Researcher: A lysine on a loop of our target, glycerol dehydratase from Eubacteriales, meets both aromatic rings and an acidic side chain of a 70-residue minibinder.

The target sequence is: MENQRKVSIMIYINENIKDLRKIEEVTYGIEEEGIPYTIVRSKEKLLVDLATLASMESKLDVGIGIDENFNAALYYAKLPEDYLLFKRELTYRLEDARTLGANAACMVKGVPFKMEGGSQ

The starting binder is: SGKYLEQYRKWSIDQLKASLARQLYIVEGFGLYVDKLKKSNEDSTDDEKTLQNLIDIASDIREVLKELGQ

The two are predicted to dock like this:
């Protein structure tokens, strides 16, 4: 039997999300860094609840929450709940979704975060 | 440590300042976690190593900012 918690970054998405393209982009960012991930559809609506539940279910202590409006947040379970690492709106650019995924993997590895896209 | 200097030398000053602020935020929060383990007499060895690496990242960002006159 597998452990209750998964040895993966957990990604909790609100169950009402139908368009998975931005979710896939997040997973590509994680895959590029070589870390396993698991996607879970959840009834939770609040971004903070999605992200914190995800981090608590991850044996790697890293969770991503994505709400129905494609707001995304990255949490690390070993930080106090108030310590949101990243919060992003994924509605504008696919690069933002990919970078969020990569940074979740960087948190697992304890290495520097990737440079965020956008204006300079 | 110097481990990450070359990576950060490619970044703009604004990117470095934002990254440093986030890194110090993480160091503070993870430091509290490590302190909690120590006060409870729990094994904190691996987490202390992680904390040190998080600190080393902040130090390297700050060093590059110094090189840029900041």

Modeller: That is target K78, touched by binder F30, Y33 and D47. Elsewhere, the binder's helices cover a largely nonpolar surface that includes target L85, P112, F113 and M115. All structures and binding effects here are computed, not measured.

Researcher: Would you keep the W11F+Y33I variant or drop it?

Modeller: Drop it; predicted binding suffers badly. Binder loop residue W11 originally rests against target K114 and M115, and Y33 in helix 2 against target K78. Both side chains shrink, but the variant cannot be placed reliably, and neither change can be singled out.

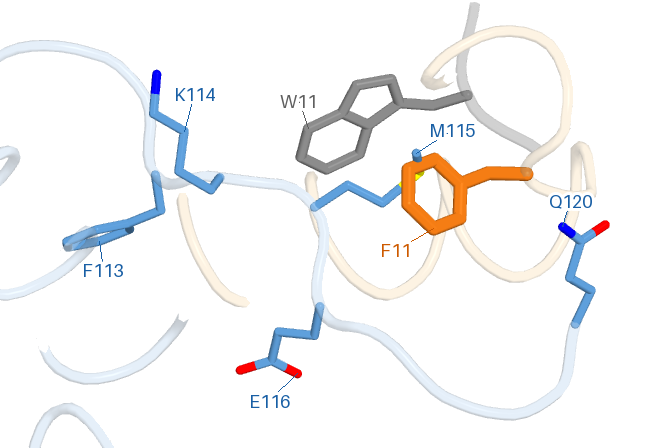
W11F is laid onto the earlier pose, with the old side chain gray, the new one orange and target residues, including K114 and M115, blue. Each close-up shows one of several predicted models, with close polar atoms joined by dashes; a bond that most other predictions lack is treated as absent in the text.

Researcher: What would you expect from I57L, in helix 3?

Modeller: Expect roughly unchanged binding, so the starting design stays. Isoleucine touches target V111 and P112, while the equally nonpolar leucine retains P112, which appears sufficient.

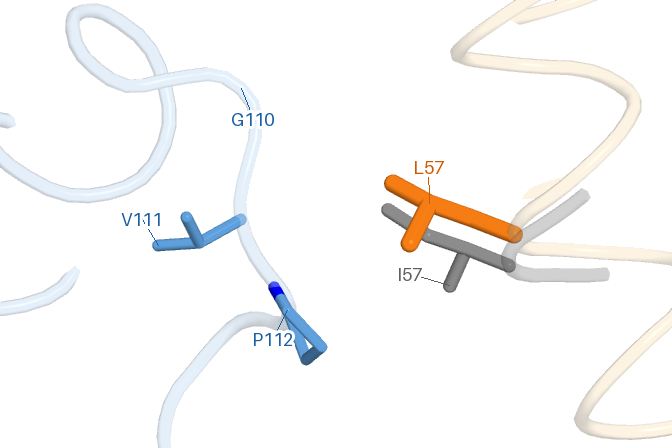
I57L is shown with target G110, V111 and P112.

Researcher: With D47W, is binding tightened or loosened?

Modeller: Greatly loosened, by the look of the prediction. Binder D47, in helix 3, forms a salt bridge with target K78. Tryptophan removes the charge and adds bulk. Either could hurt, but there is no dependable pose to distinguish them.

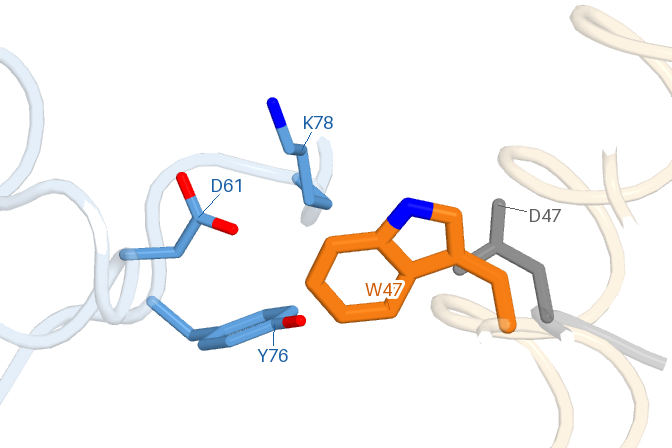
D47W is shown with target D61, Y76 and K78.

Researcher: Is Y8I+N53H predicted to strengthen or weaken binding?

Modeller: Predicted to weaken it. In helix 1, binder Y8 lies against target P112, whereas isoleucine finds no lasting partner. In helix 3, H53 preserves the asparagine's hydrogen bond to the target G110 backbone. Losing the tyrosine ring may matter, but the changes come together, and other contacts disappear, including binder R22's bond to the target L85 backbone.

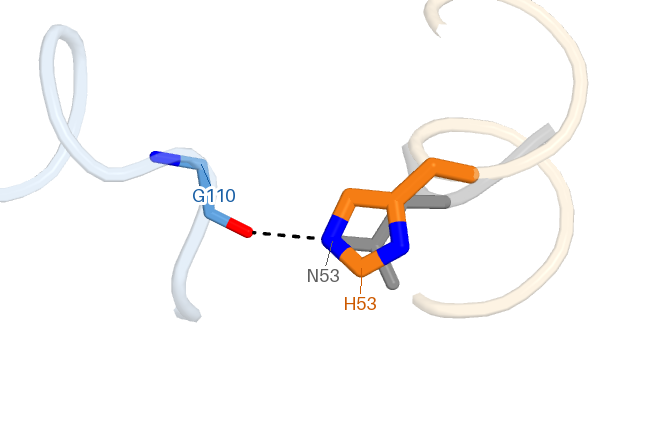
N53H is shown with target G110.

Researcher: Does E28K+F30W bind more tightly than the incumbent, our best design so far?

Modeller: No; modelled binding is weaker. Both changes sit in helix 2. Binder E28 hydrogen-bonds to target Y83, which lysine only grazes. Binder F30 spans target Y76 and K78, while the larger tryptophan retains only Y76. Either loss could contribute.

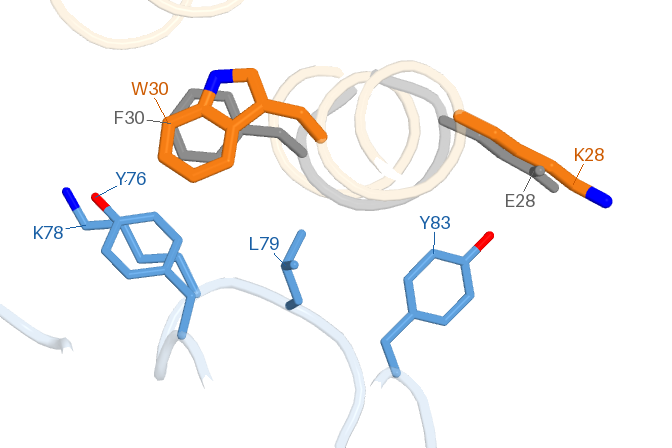
E28K+F30W is shown with target Y76, K78 and Y83.

Researcher: Would you keep or drop N53A+I57R?

Modeller: Drop it; predicted binding falls sharply. Alanine lacks the amide suited to bonding with target G110, and arginine brings charge to a position facing nonpolar target V111 and P112. Without a trustworthy pose, both explanations remain tentative.

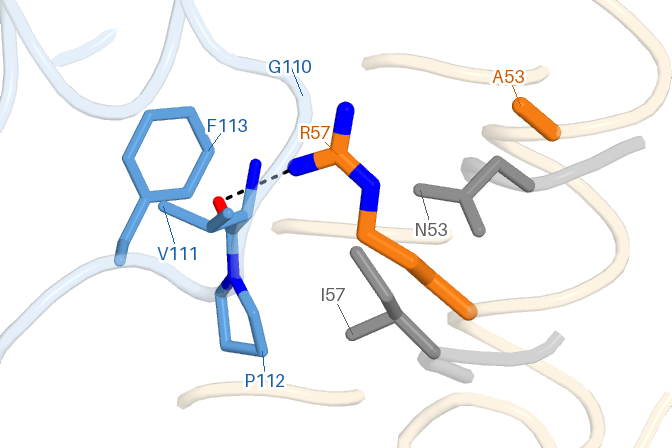
N53A+I57R is shown with target G110, V111 and P112.

Researcher: What would you expect if W11F+I57L were applied?

Modeller: Expect stronger binding, probably; this becomes the incumbent. Binder F11 keeps target M115 but releases K114, L57 sits against target P112, and binder Y4 gains target V111. Since I57L alone is neutral, W11F seems to help, by itself or in concert with leucine.

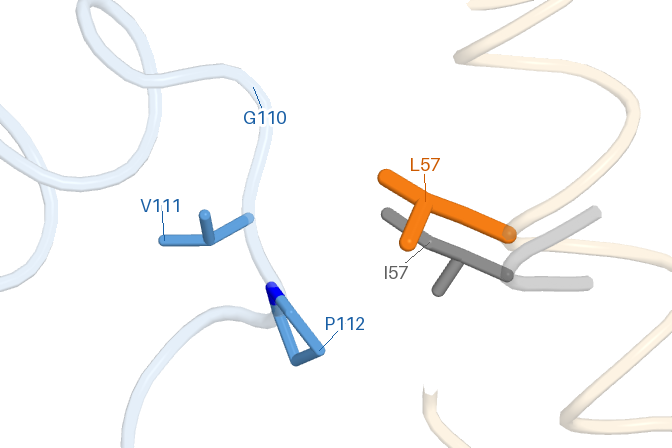
I57L is shown beside target V111 and P112.

Researcher: Does Y4H+N41G tighten or loosen binding?

Modeller: It tightens it in the prediction, and both loop changes carry forward. Binder Y4 touches target V111 and P112, while the smaller histidine keeps P112. Binder position 41 has no stable target contact before or after, and binder I26 loses target M107. These contacts don't explain the gain.

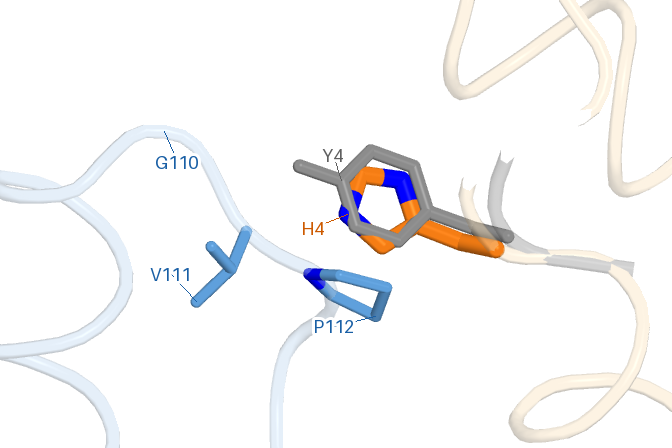
Y4H is shown with target G110, V111 and P112.

Researcher: Is G29A+L57I predicted to strengthen or weaken binding?

Modeller: Predicted to weaken it greatly. Binder G29, in helix 2, skims target K78, L79 and P80, and alanine sets a methyl against P80. Both residues at binder position 57 reach target V111 and P112 here, but binder N53 loses its bond to target G110. Crowding at position 29 is plausible, though this pair doesn't isolate it.

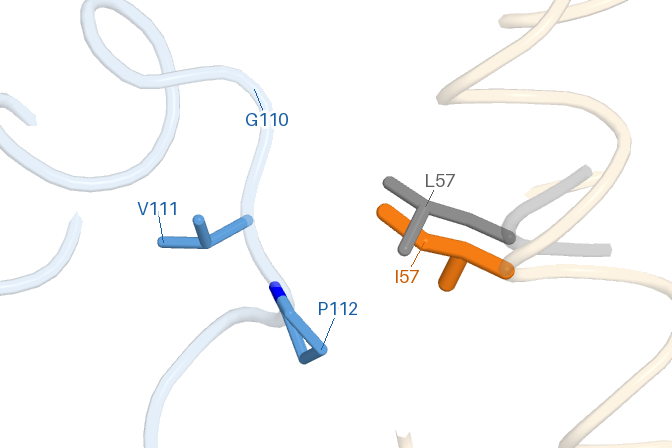
L57I is shown with target G110, V111 and P112.

Researcher: Does Y25I bind more tightly than the incumbent?

Modeller: No, computed binding is essentially unchanged, so Y25 stays. Either side chain leans from helix 2 onto target Y83, suggesting that nonpolar contact serves here without a ring.

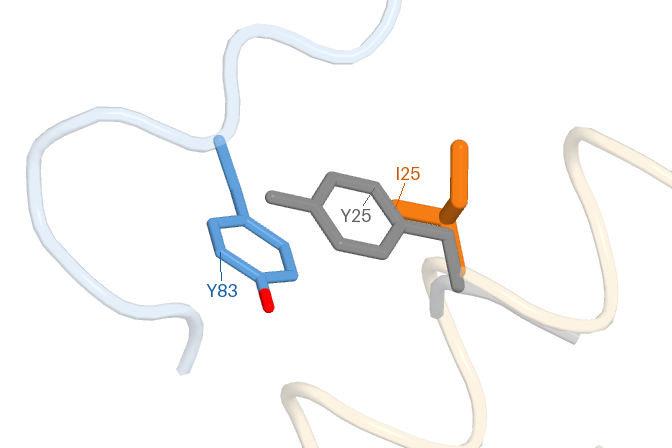
Y25I is shown with target Y83.

Researcher: Would you keep D47S or drop it?

Modeller: Drop it; predicted binding suffers heavily. Short, neutral serine loses the salt bridge to target K78, and binder R22 loses its bond to the target L85 backbone. Binder F30 gains target L79, apparently too little to compensate. The charge pair seems valuable in this setting.

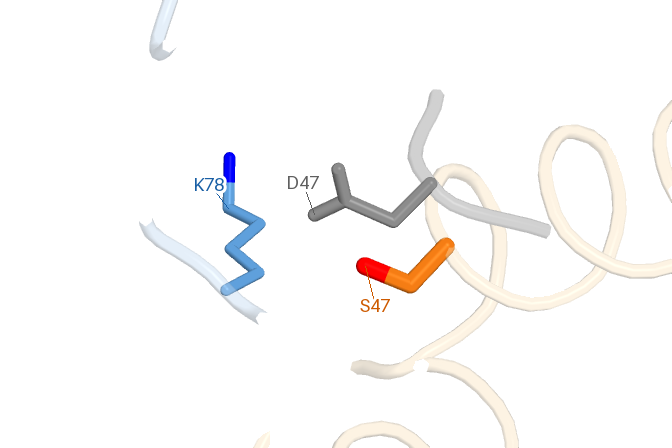
D47S is shown with target K78.

Researcher: What would you expect from R22F+Q23Y, in helix 2?

Modeller: Expect much weaker binding. Binder R22 bonds to the target L85 backbone and lies along F86 and F113, despite the nearby positive charge of target R88. Phenylalanine touches target F86 and M115 but cannot make that bond. Binder Q23 hardly reaches target F113, whereas tyrosine rests on it and bonds to the V111 and F113 backbones. Losing arginine may outweigh those gains, or tyrosine may carry its own cost.

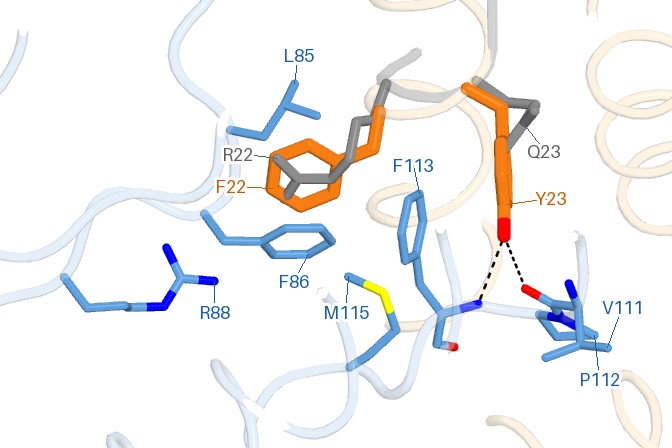
R22F+Q23Y is shown with target L85, F86, R88, V111, F113 and M115.

Researcher: With Q23I+Y33E, is binding tightened or loosened?

Modeller: Loosened a great deal, according to the prediction, and no reliable pose emerges. Binder Q23 only brushes target F113, while Y33 lies against target K78. Glutamate could in principle pair with that lysine, but may poorly replace a ring covering its hydrocarbon stem. Q23I could also contribute.

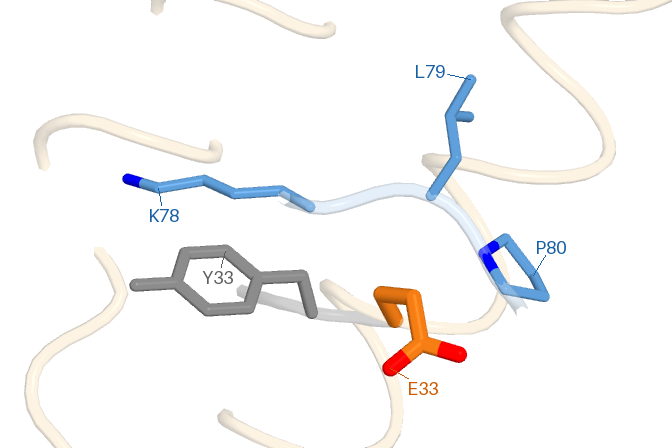
Y33E is shown with target K78, L79 and P80.

Researcher: Is L54F predicted to strengthen or weaken binding?

Modeller: Predicted to strengthen it, so it joins the incumbent. From helix 3, leucine scarcely reaches target M107, while phenylalanine settles against both M107 and Y76. The larger ring probably fills spare nonpolar space.

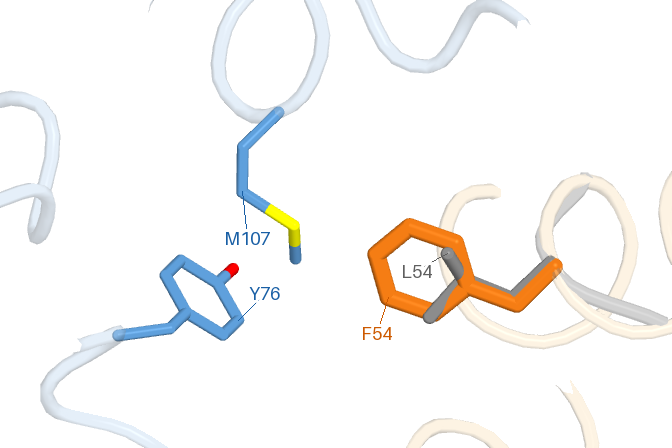
L54F is shown with target Y76 and M107.

Researcher: Does G29E bind more tightly than the incumbent?

Modeller: No; predicted binding is far weaker. Where glycine just skims the target loop, glutamate presses on P80, as alanine does. Together, the variants suggest that helix 2 leaves little room for a side chain here.

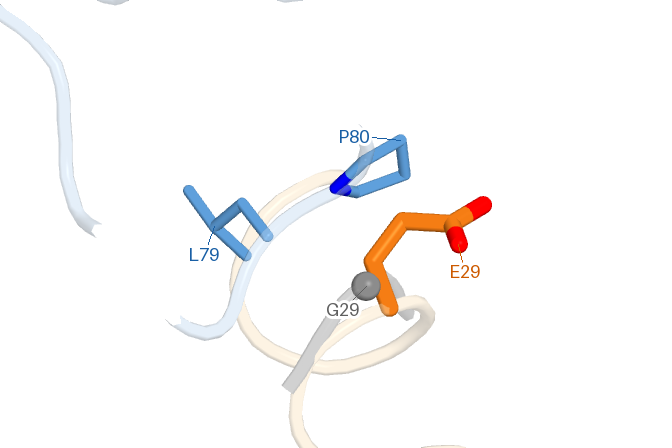
G29E is shown with target L79 and P80.

Researcher: Would you keep F30H+D47S or drop it?

Modeller: Either way; predicted binding hardly shifts, so the incumbent stays. Serine again gives up the salt bridge to target K78. Histidine trades phenylalanine's packing against target Y76 and K78 for a hydrogen bond to Y76, and binder R22 gains packing on target L85. These gains may offset the cost of D47S, although the binder now also carries F54.

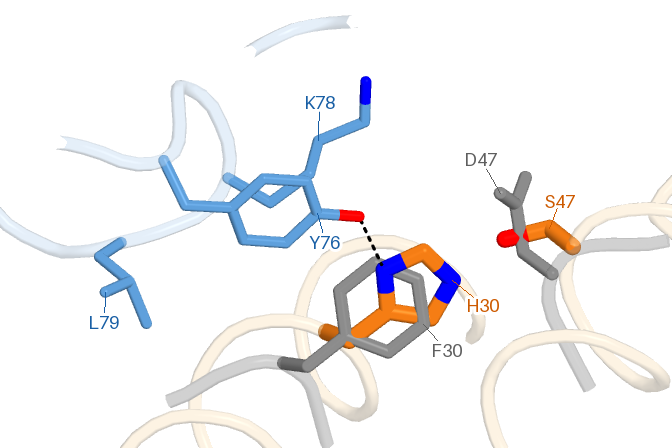
F30H+D47S is shown with target Y76, K78 and L79.

Researcher: Which design is best overall?

Modeller: The one carrying Y4H+W11F+N41G+L54F+I57L. It is predicted to bind far better than the start, with a confidently modelled interface.

Its sequence is: SGKHLEQYRKFSIDQLKASLARQLYIVEGFGLYVDKLKKSGEDSTDDEKTLQNFIDLASDIREVLKELGQ

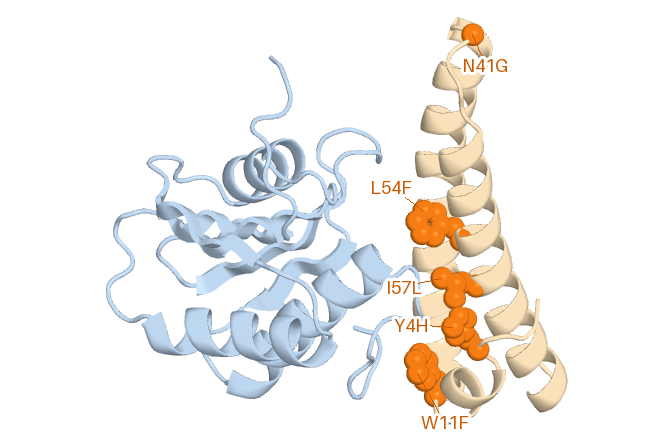
The final complex shows the target in pale blue and the binder in pale orange, with side chains that differ from the start as orange spheres.

Researcher: What does this target want from a binder?

Modeller: The predictions favor covering its nonpolar surface, most clearly with binder F54 against target Y76 and M107. Binder H4, Y8 and L57 gather around target P112, F11 covers target M115, and I26 meets target L85, M107 and F113. Binder position 57 tolerates leucine or isoleucine in the starting design, and position 25 takes tyrosine or isoleucine against target Y83.

Around target K78, they favor rings at binder positions 30 and 33, with aspartate at 47, though serine is tolerated alongside H30 and F54. The favored design also keeps the hydrogen-bond donors R22 and N53, facing the target backbone at L85 and G110.

They argue against a side chain at binder position 29, where glycine seems to allow close approach, and against replacing D47 alone. Introducing charge at binder position 33 or 57, or replacing R22, also looks risky, though that evidence comes only from paired changes.